# Mutating a minibinder against a hemerythrin-like protein

The starting design was a 92-residue minibinder that laid two helices against its target, a hemerythrin-like domain-containing protein from Pseudomonadota.

Target sequence: MTVISDFMQQDHVDIDAIAERATAAAAAGDATTMVREGAEFLKRLQRHIDQEEQLLFPAFEERTGMREGGPSVQMKMEHDDMRPILEQMHAAVAAKDAAGYQKASKALFDILVPHNQKEEQMMYPMLDDTMGADAGALLADVKALGA

Starting binder sequence: SVKEAWRKFDRRFDELVKDFIRDLRKKAKDEEAERFIRAARGILFDLFVAIYFIVKNEIRDEEDAEEFLDEAEEELREMIEELREEFEKARQ

Modelled complex:
Amino acid sequence: MTVISDFMQQDHVDIDAIAERATAAAAAGDATTMVREGAEFLKRLQRHIDQEEQLLFPAFEERTGMREGGPSVQMKMEHDDMRPILEQMHAAVAAKDAAGYQKASKALFDILVPHNQKEEQMMYPMLDDTMGADAGALLADVKALGA
Amino acid sequence: SVKEAWRKFDRRFDELVKDFIRDLRKKAKDEEAERFIRAARGILFDLFVAIYFIVKNEIRDEEDAEEFLDEAEEELREMIEELREEFEKARQ
Repeated sequence: MTVISDFMQQDHVDIDAIAERATAAAAAGDATTMVREGAEFLKRLQRHIDQEEQLLFPAFEERTGMREGGPSVQMKMEHDDMRPILEQMHAAVAAKDAAGYQKASKALFDILVPHNQKEEQMMYPMLDDTMGADAGALLADVKALGA
Repeated sequence: SVKEAWRKFDRRFDELVKDFIRDLRKKAKDEEAERFIRAARGILFDLFVAIYFIVKNEIRDEEDAEEFLDEAEEELREMIEELREEFEKARQ
């Protein structure tokens, strides 16, 4: 059963596509597109993190009892590492600062790429296995968050 | 089953990491200790991800999974002891 994995991995693909358009716009000097796509990237990434931290990780932790040594704790710690960089990206979008946006985006993706790989290789499959028959109901709640 | 062998290892990993962190926090509660614990936890977790990936994608037979996971646990315990020694060295 891969319902959680399939949805969340596709969301990574969709978010990455937005990020690529924002970065390309910044490199081309297209500030209007950079602001629009950068803001959309930040909004979509925050919703993705909220889905994990408000619904997926709590469900995993309750089902397994792993609240200190388990994988969801590490994923949350990595989200915390991203927060100062995300603040820099928000500021760059607000200021229409293409160079600042590109610099902060590179720093973010240095963390986000390996982070997303760990989620796809381990966290999401463990969620599917842990939730079993309940995975579909949890995913429905995930999809409803912020809809 | 491979899934049951994994769940047994998964519970042991959680217990080992929890006990390790608790032990270090008994020895020191300052910011330097917490930075070490955070880094050490990341190292152990990278090992966990690699082990999970191999078991999930490369091992089909329960006996092979049990053998691999027994070896993986031994390596985990050794790495924890090495990290414990590094913690103590850093505080001398």

The binder's first helix ran alongside a target loop spanning Gly65 to Gly70. Its second helix reached the same loop and crossed a methionine-rich helical surface, with salt bridges to the target's Asp81 and Asp129 at either end.

All complexes described here were modeled, and all binding outcomes were predicted from those models rather than measured. Each variant was compared with the reference, meaning the best design up to that point, beginning with the starting design.

1. R41K changed a second-helix arginine that hydrogen-bonded to the target's Gln74 and to the backbone of Glu68, Gly69 and Gly70, while resting against Val73 and Met77. Predicted binding was far weaker. The variant could not be placed reliably, so its contacts were unknown. Lysine kept the positive charge, which suggested that arginine's reach and hydrogen-bonding geometry mattered more than charge alone.

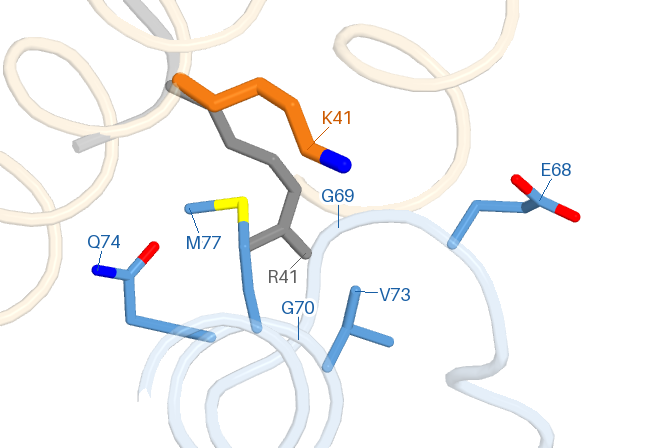
R41K is shown with the old side chain in gray, the new one in orange, and target residues Glu68, Gly69, Gly70, Val73, Gln74 and Met77 in blue. Here and below, any dashes link polar atoms that lie close in one sampled model; the discussion ignores those that don't recur across predictions.

2. V17T altered a first-helix valine that sat against the target's Gly69. The variant ranked lower than the reference and gave no dependable pose. Threonine has nearly the shape of valine but trades a methyl group for a hydroxyl, so this close approach to the loop probably favored a nonpolar surface.

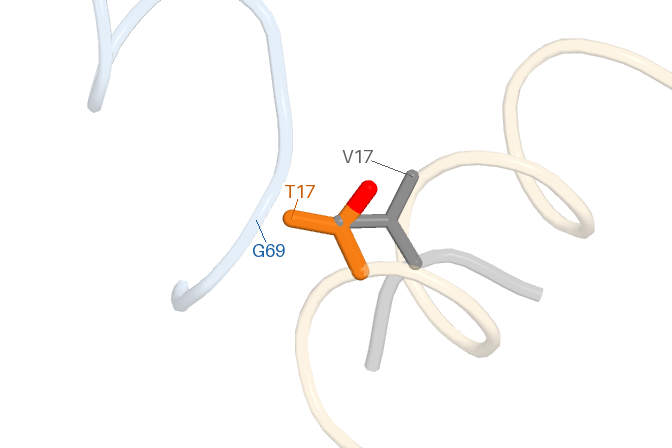
V17T is shown beside target Gly69.

3. K56Y replaced the second-helix lysine that formed a salt bridge with the target's Asp129. The mutation was computed to be unfavorable. Its placement on the target was uncertain, but a neutral tyrosine cannot supply the complementary charge, a plausible source of the loss.

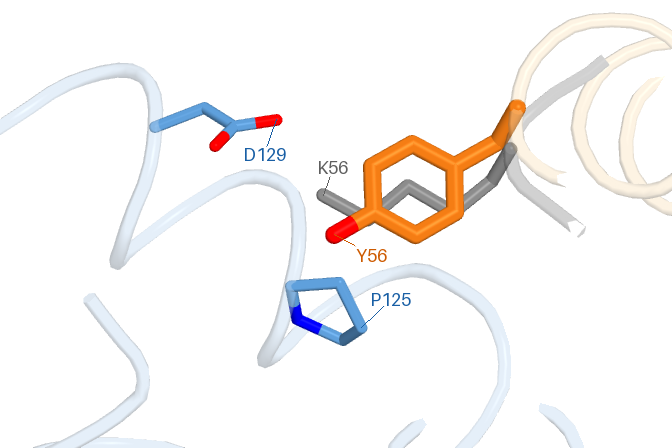
K56Y is shown with target Pro125 and Asp129.

4. D46L put leucine in place of a second-helix aspartate that only grazed the target's Lys118. This variant scored below the reference. No trustworthy pose emerged, and so faint a contact did not explain the result, although the aspartate may have attracted the lysine from a distance.

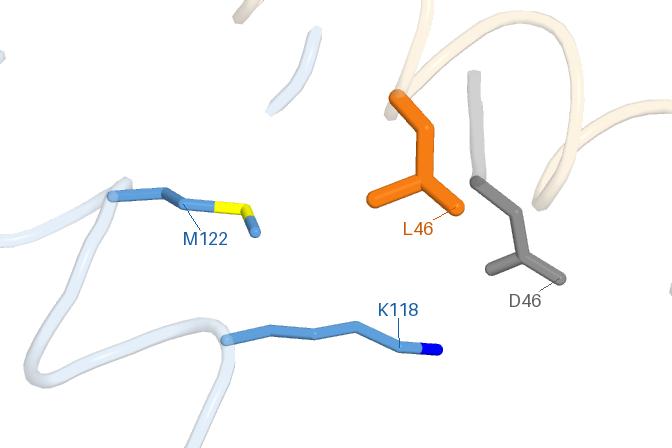
D46L is shown near target Lys118 and Met122.

5. D14V changed a first-helix aspartate that touched the target's Met66 and Gly69 and hydrogen-bonded to the backbone of Gly69 and Gly70. The variant was expected to be a much weaker binder, and its position on the target was unresolved. A carboxylate can accept hydrogen bonds from the exposed backbone NH groups of a loop. Valine cannot, so the mutation likely removed an anchor.

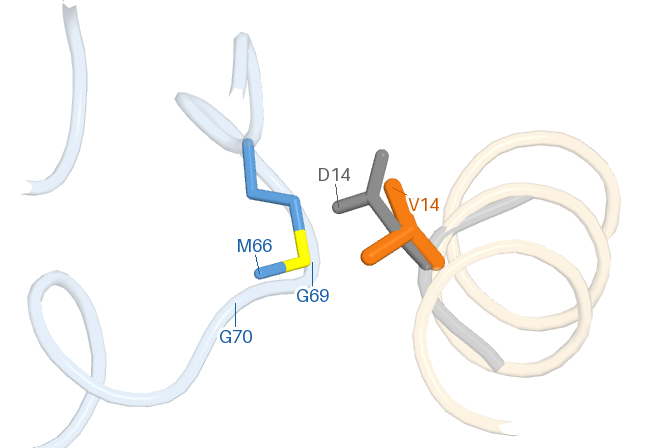
D14V is laid onto the earlier design's pose, with target Met66, Gly69 and Gly70.

6. Y52A substituted alanine for a second-helix tyrosine lying across the target's Met122, Pro125 and Met126. It ranked far lower, with no convincing arrangement of the complex. Methionine and proline both pack well against aromatic rings, and a lone methyl group presumably left that patch uncovered.

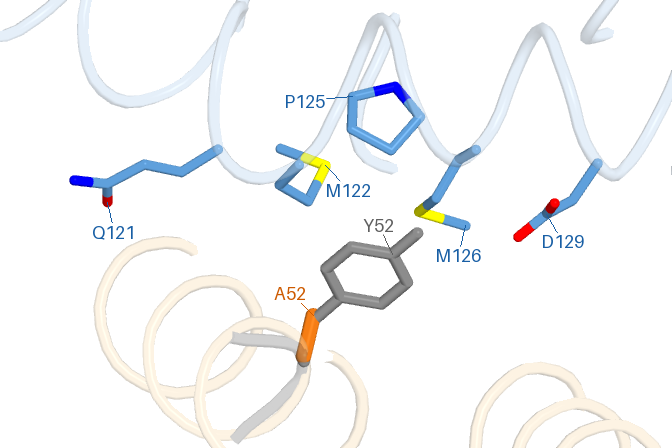
Y52A is overlaid on the earlier design's pose, with target Gln121, Met122, Pro125, Met126 and Asp129.

7. Y52S placed serine at the same site, where the binder's tyrosine covered target Met122, Pro125 and Met126. Predicted binding was much weaker, and the pose was again uncertain. Together with the alanine result, this suggested that a hydroxyl on a short side chain could not stand in for the ring's bulk and reach.

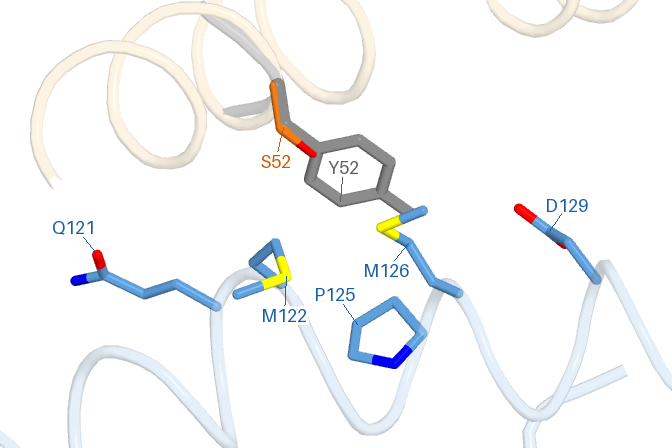
Y52S is laid onto the earlier design's pose, with target Gln121, Met122, Pro125, Met126 and Asp129.

8. V49Q exchanged a second-helix valine that touched the target's Met122 for glutamine. The variant scored far above the starting design and became the reference. Gln49 kept the Met122 contact and added a hydrogen bond to target Gln121, probably because it was long enough to lie along one residue while offering its amide to the other. Elsewhere, binder Asp14 gained hydrogen bonds to the backbone of target Arg67 and Glu68, and binder Phe48 reached target Met66. The binder's Arg41 lost contacts with target Gly70, Val73 and Gln74, so the gain may have reflected a broader resettling of the interface.

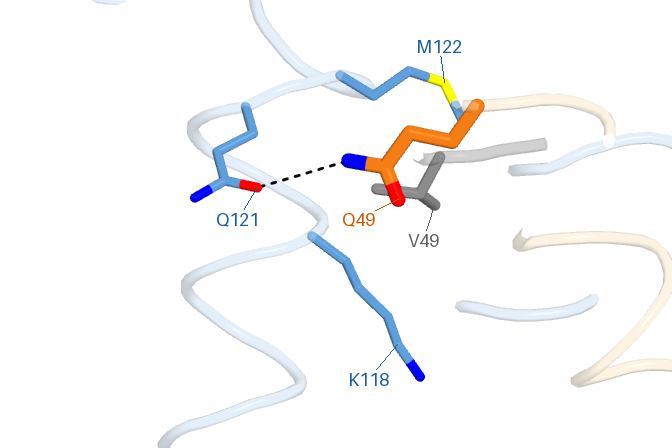
V49Q is shown with target Lys118, Gln121 and Met122.

9. F48H, made with Gln49 now in place, changed a second-helix phenylalanine nestled among the target's Met66, Pro71, Met122 and Met126. It was computed to be strongly unfavorable. Of those partners, His48 retained only Met122, and binder Asp14 lost its recently added hydrogen bonds. The smaller, more polar ring appeared poorly suited to this hydrophobic hollow.

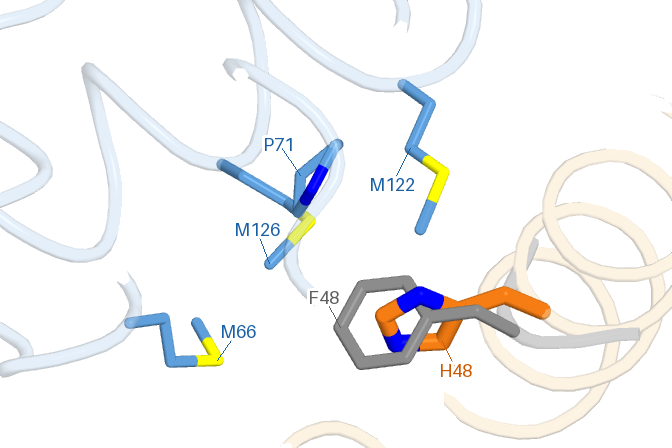
F48H is shown among target Met66, Pro71, Met122 and Met126.

10. D14S replaced the binder aspartate that by now hydrogen-bonded along the target backbone from Arg67 to Gly70. The variant ranked far below the reference. Ser14 merely touched target Glu68, and the binder shifted, with its Val17 and Lys18 losing their loop contacts. Since neither valine nor serine had served here, the loop seemed to need the carboxylate more than polarity in general.

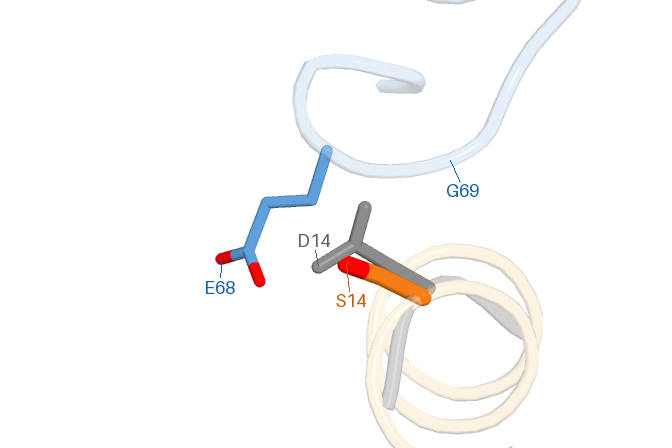
D14S is shown with target Glu68 and Gly69, with the old binder laid onto the new pose.

11. R41F changed the binder arginine that, in this reference, hydrogen-bonded to the backbone of target Glu68 and leaned on Met77. A far weaker binder was predicted. Phe41 lay against target Gly69, Val73, Gln74 and Met77 but made no hydrogen bond, and binder Trp6 lost contact with target Met126. Broader packing apparently did not compensate for the missing polar link to the loop.

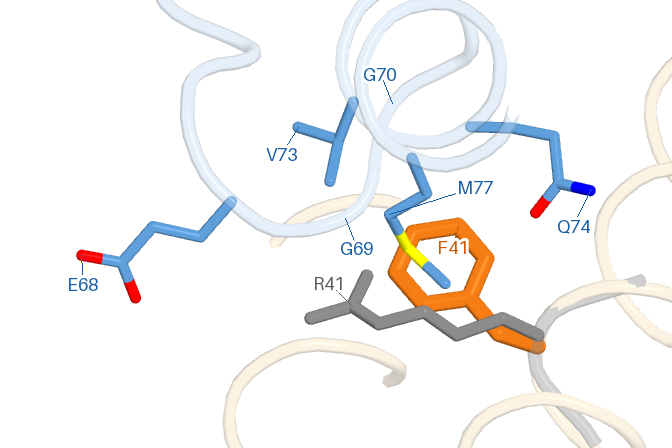
R41F is shown with target Glu68, Gly69, Gly70, Val73, Gln74 and Met77.

12. F48Y added a hydroxyl to the binder ring seated among target Met66, Pro71, Met122 and Met126. Predicted binding was essentially unchanged, and the reference kept phenylalanine. Tyr48 held on to Pro71 and Met122 only. The binder's Gln49 lost its hydrogen bond, while its Phe13 and Phe53 picked up target Gly69 and Gln121, respectively. Gains and losses may have balanced, with tyrosine preserving more of the original nonpolar bulk than histidine had.

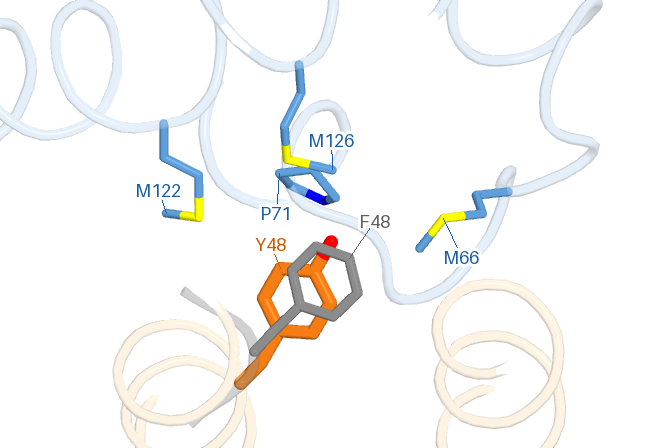
F48Y is shown among target Met66, Pro71, Met122 and Met126.

13. K56A put alanine in place of the binder lysine paired with target Asp129. The variant scored below the reference. Ala56 made no persistent contact, and the binder's Gln49 and Tyr52 lost hydrogen bonds to target Gln121 and Asp129, respectively. Binder Lys3 formed a salt bridge with Asp129 instead, seemingly without making up the difference. Both mutations at position 56 thus pointed to a benefit from its positive charge.

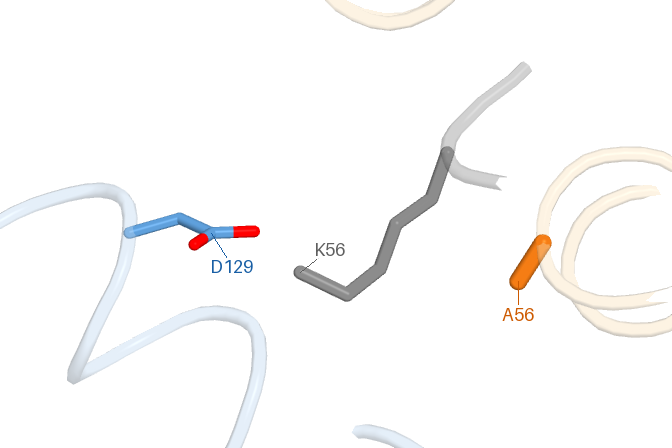
K56A is shown beside target Asp129.

14. R41Y introduced tyrosine where the binder's arginine contacted target Met77 and the backbone of Glu68. Predicted binding was stronger, and this variant, carrying R41Y/V49Q, became the reference. Tyr41 preserved the backbone hydrogen bond and rested against target Val73 and Met77. Binder Arg22 gained a salt bridge with target Glu68, and the backbone of binder Gly42 bonded to target Gln74, although binder Asp14 gave up its bond to Glu68. The contrast with phenylalanine implicated the hydroxyl: tyrosine probably combined ring packing with a donor held where the shorter, flexible lysine could not readily keep one.

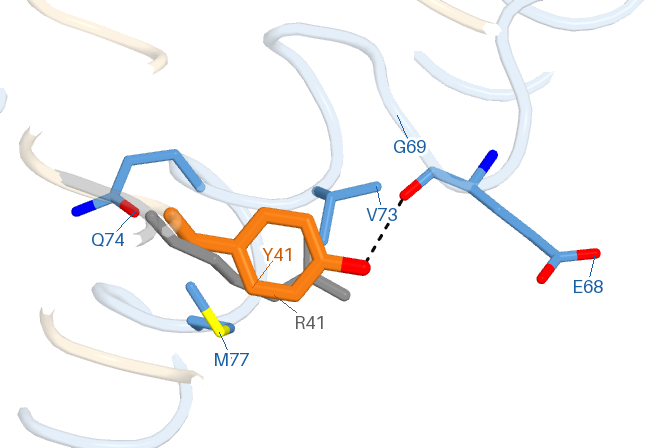
R41Y is shown with target Glu68, Gly69, Val73, Gln74 and Met77.

15. R7E reversed the charge of a first-helix residue that had no lasting contact with the target. The variant ranked about level with the reference and was not carried forward. Glu7 likewise found no stable partner, consistent with a position that contributed little to the interface.

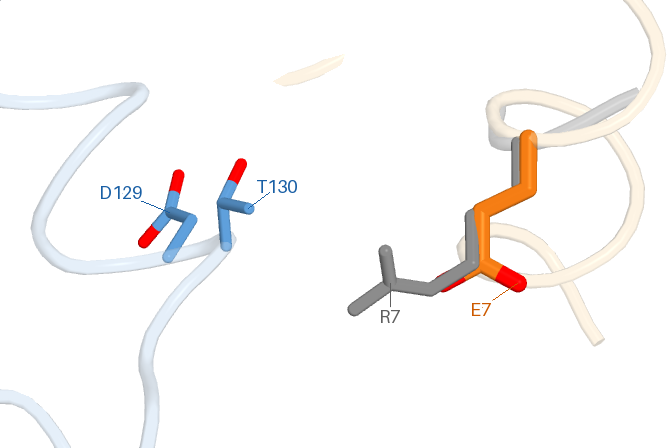
R7E is shown with target Asp129 and Thr130.

16. Y52K changed the binder tyrosine that covered target Met122, Pro125 and Met126 and, in this reference, also hydrogen-bonded to Asp129 and the Met126 backbone. The mutation was computed to be highly unfavorable, and no reliable pose was obtained. Even a long side chain with a charge complementary to Asp129 was no substitute, strengthening the inference that this patch called for tyrosine's broad ring.

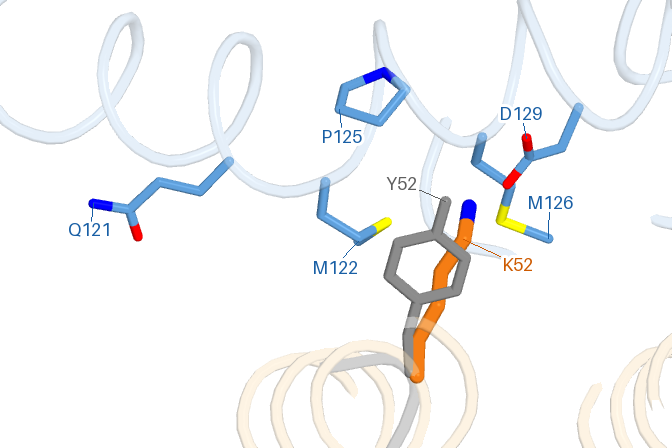
Y52K is overlaid on the earlier design's pose, with target Gln121, Met122, Pro125, Met126 and Asp129.

17. K18H replaced a first-helix lysine lying against the target's Glu68. The variant scored far below the reference. His18 still touched Glu68, but binder Arg22 lost its salt bridge to that residue, and binder Tyr41 lost both its hydrogen bond to the loop and its contact with target Val73. A flexible, positively charged lysine may have helped position Glu68 for these neighbors in a way that a stiffer, mostly neutral histidine could not.

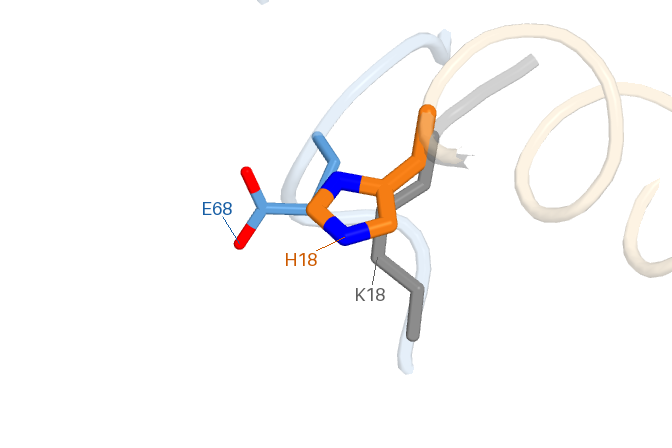
K18H is shown beside target Glu68.

18. V17H put histidine where the binder's valine met target Gly69. This was expected to be a much weaker binder. His17 kept the contact and even hydrogen-bonded to the Gly69 backbone, but the binder's Trp6, Asp14 and Gly42 lost interactions with target Met126, Gly69 and Gln74, respectively. The larger ring may have disturbed the surrounding fit, showing that an added hydrogen bond need not be a net gain. As with threonine, the result suggested a preference for a compact, nonpolar residue.

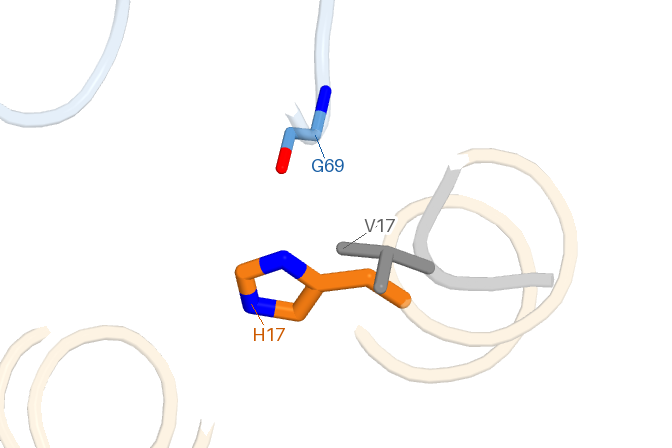
V17H is shown beside target Gly69.

19. D10M exchanged a first-helix aspartate resting on the target's Met66 for methionine. The variant ranked higher and became the reference. Met10 contacted both Thr64 and Met66 of the target, binder Phe13 joined it on Met66, and binder Asp14 regained its hydrogen bond to the backbone of target Glu68. A flexible, nonpolar side chain probably suited Met66 better than a charged one. The gain came despite the loss of packing between binder Trp6 and target Met126, of packing between binder Asp14 and target Gly69, and of the hydrogen bond from binder Gln49 to target Gln121.

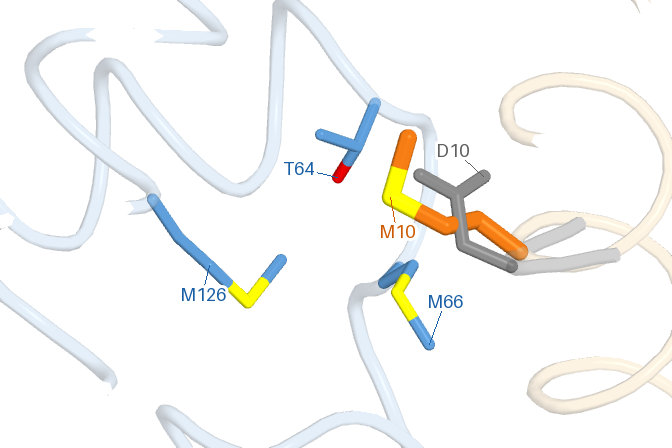
D10M is shown with target Thr64, Met66 and Met126.

The best design overall carried D10M/R41Y/V49Q. Its predicted binding was far stronger than that of the starting design, and its interface was modeled with confidence.

Final binder sequence: SVKEAWRKFMRRFDELVKDFIRDLRKKAKDEEAERFIRAAYGILFDLFQAIYFIVKNEIRDEEDAEEFLDEAEEELREMIEELREEFEKARQ

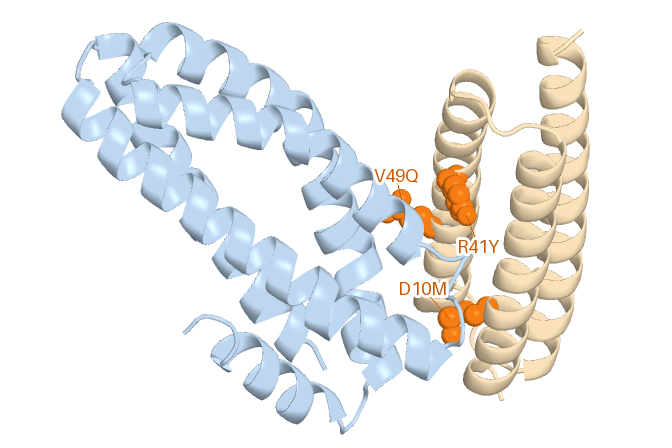
The whole final complex is shown with the target in pale blue, the binder in pale orange, and the side chains that differ from the start as orange spheres.

Along the target's loop, the predictions favored a binder that engaged the exposed backbone. That meant an aspartate at position 14 to accept hydrogen bonds, a small nonpolar valine at 17, and a lysine at 18 beside target Glu68. Binder position 41 did best with tyrosine, which both packed and donated a hydrogen bond, while position 10 preferred methionine to aspartate against target Met66.

On the target's methionine-rich helices, the predictions favored large aromatic side chains: phenylalanine or tyrosine at binder position 48 and tyrosine at 52, with a lysine at 56 to pair with target Asp129. Glutamine was much preferred to valine at binder position 49, though its hydrogen bond did not persist in the final model and may not have been the whole reason. The binder's Phe45 and Arg38 also stayed in the interface but were never varied.

The changes to avoid, by these predictions, were removing the binder's carboxylate at 14, giving up the ring at 52, placing polar residues at 17, using histidine at 18 or 48, and putting lysine or phenylalanine at 41. Removing the charge at 56 or introducing leucine at 46 also carried a clear predicted cost.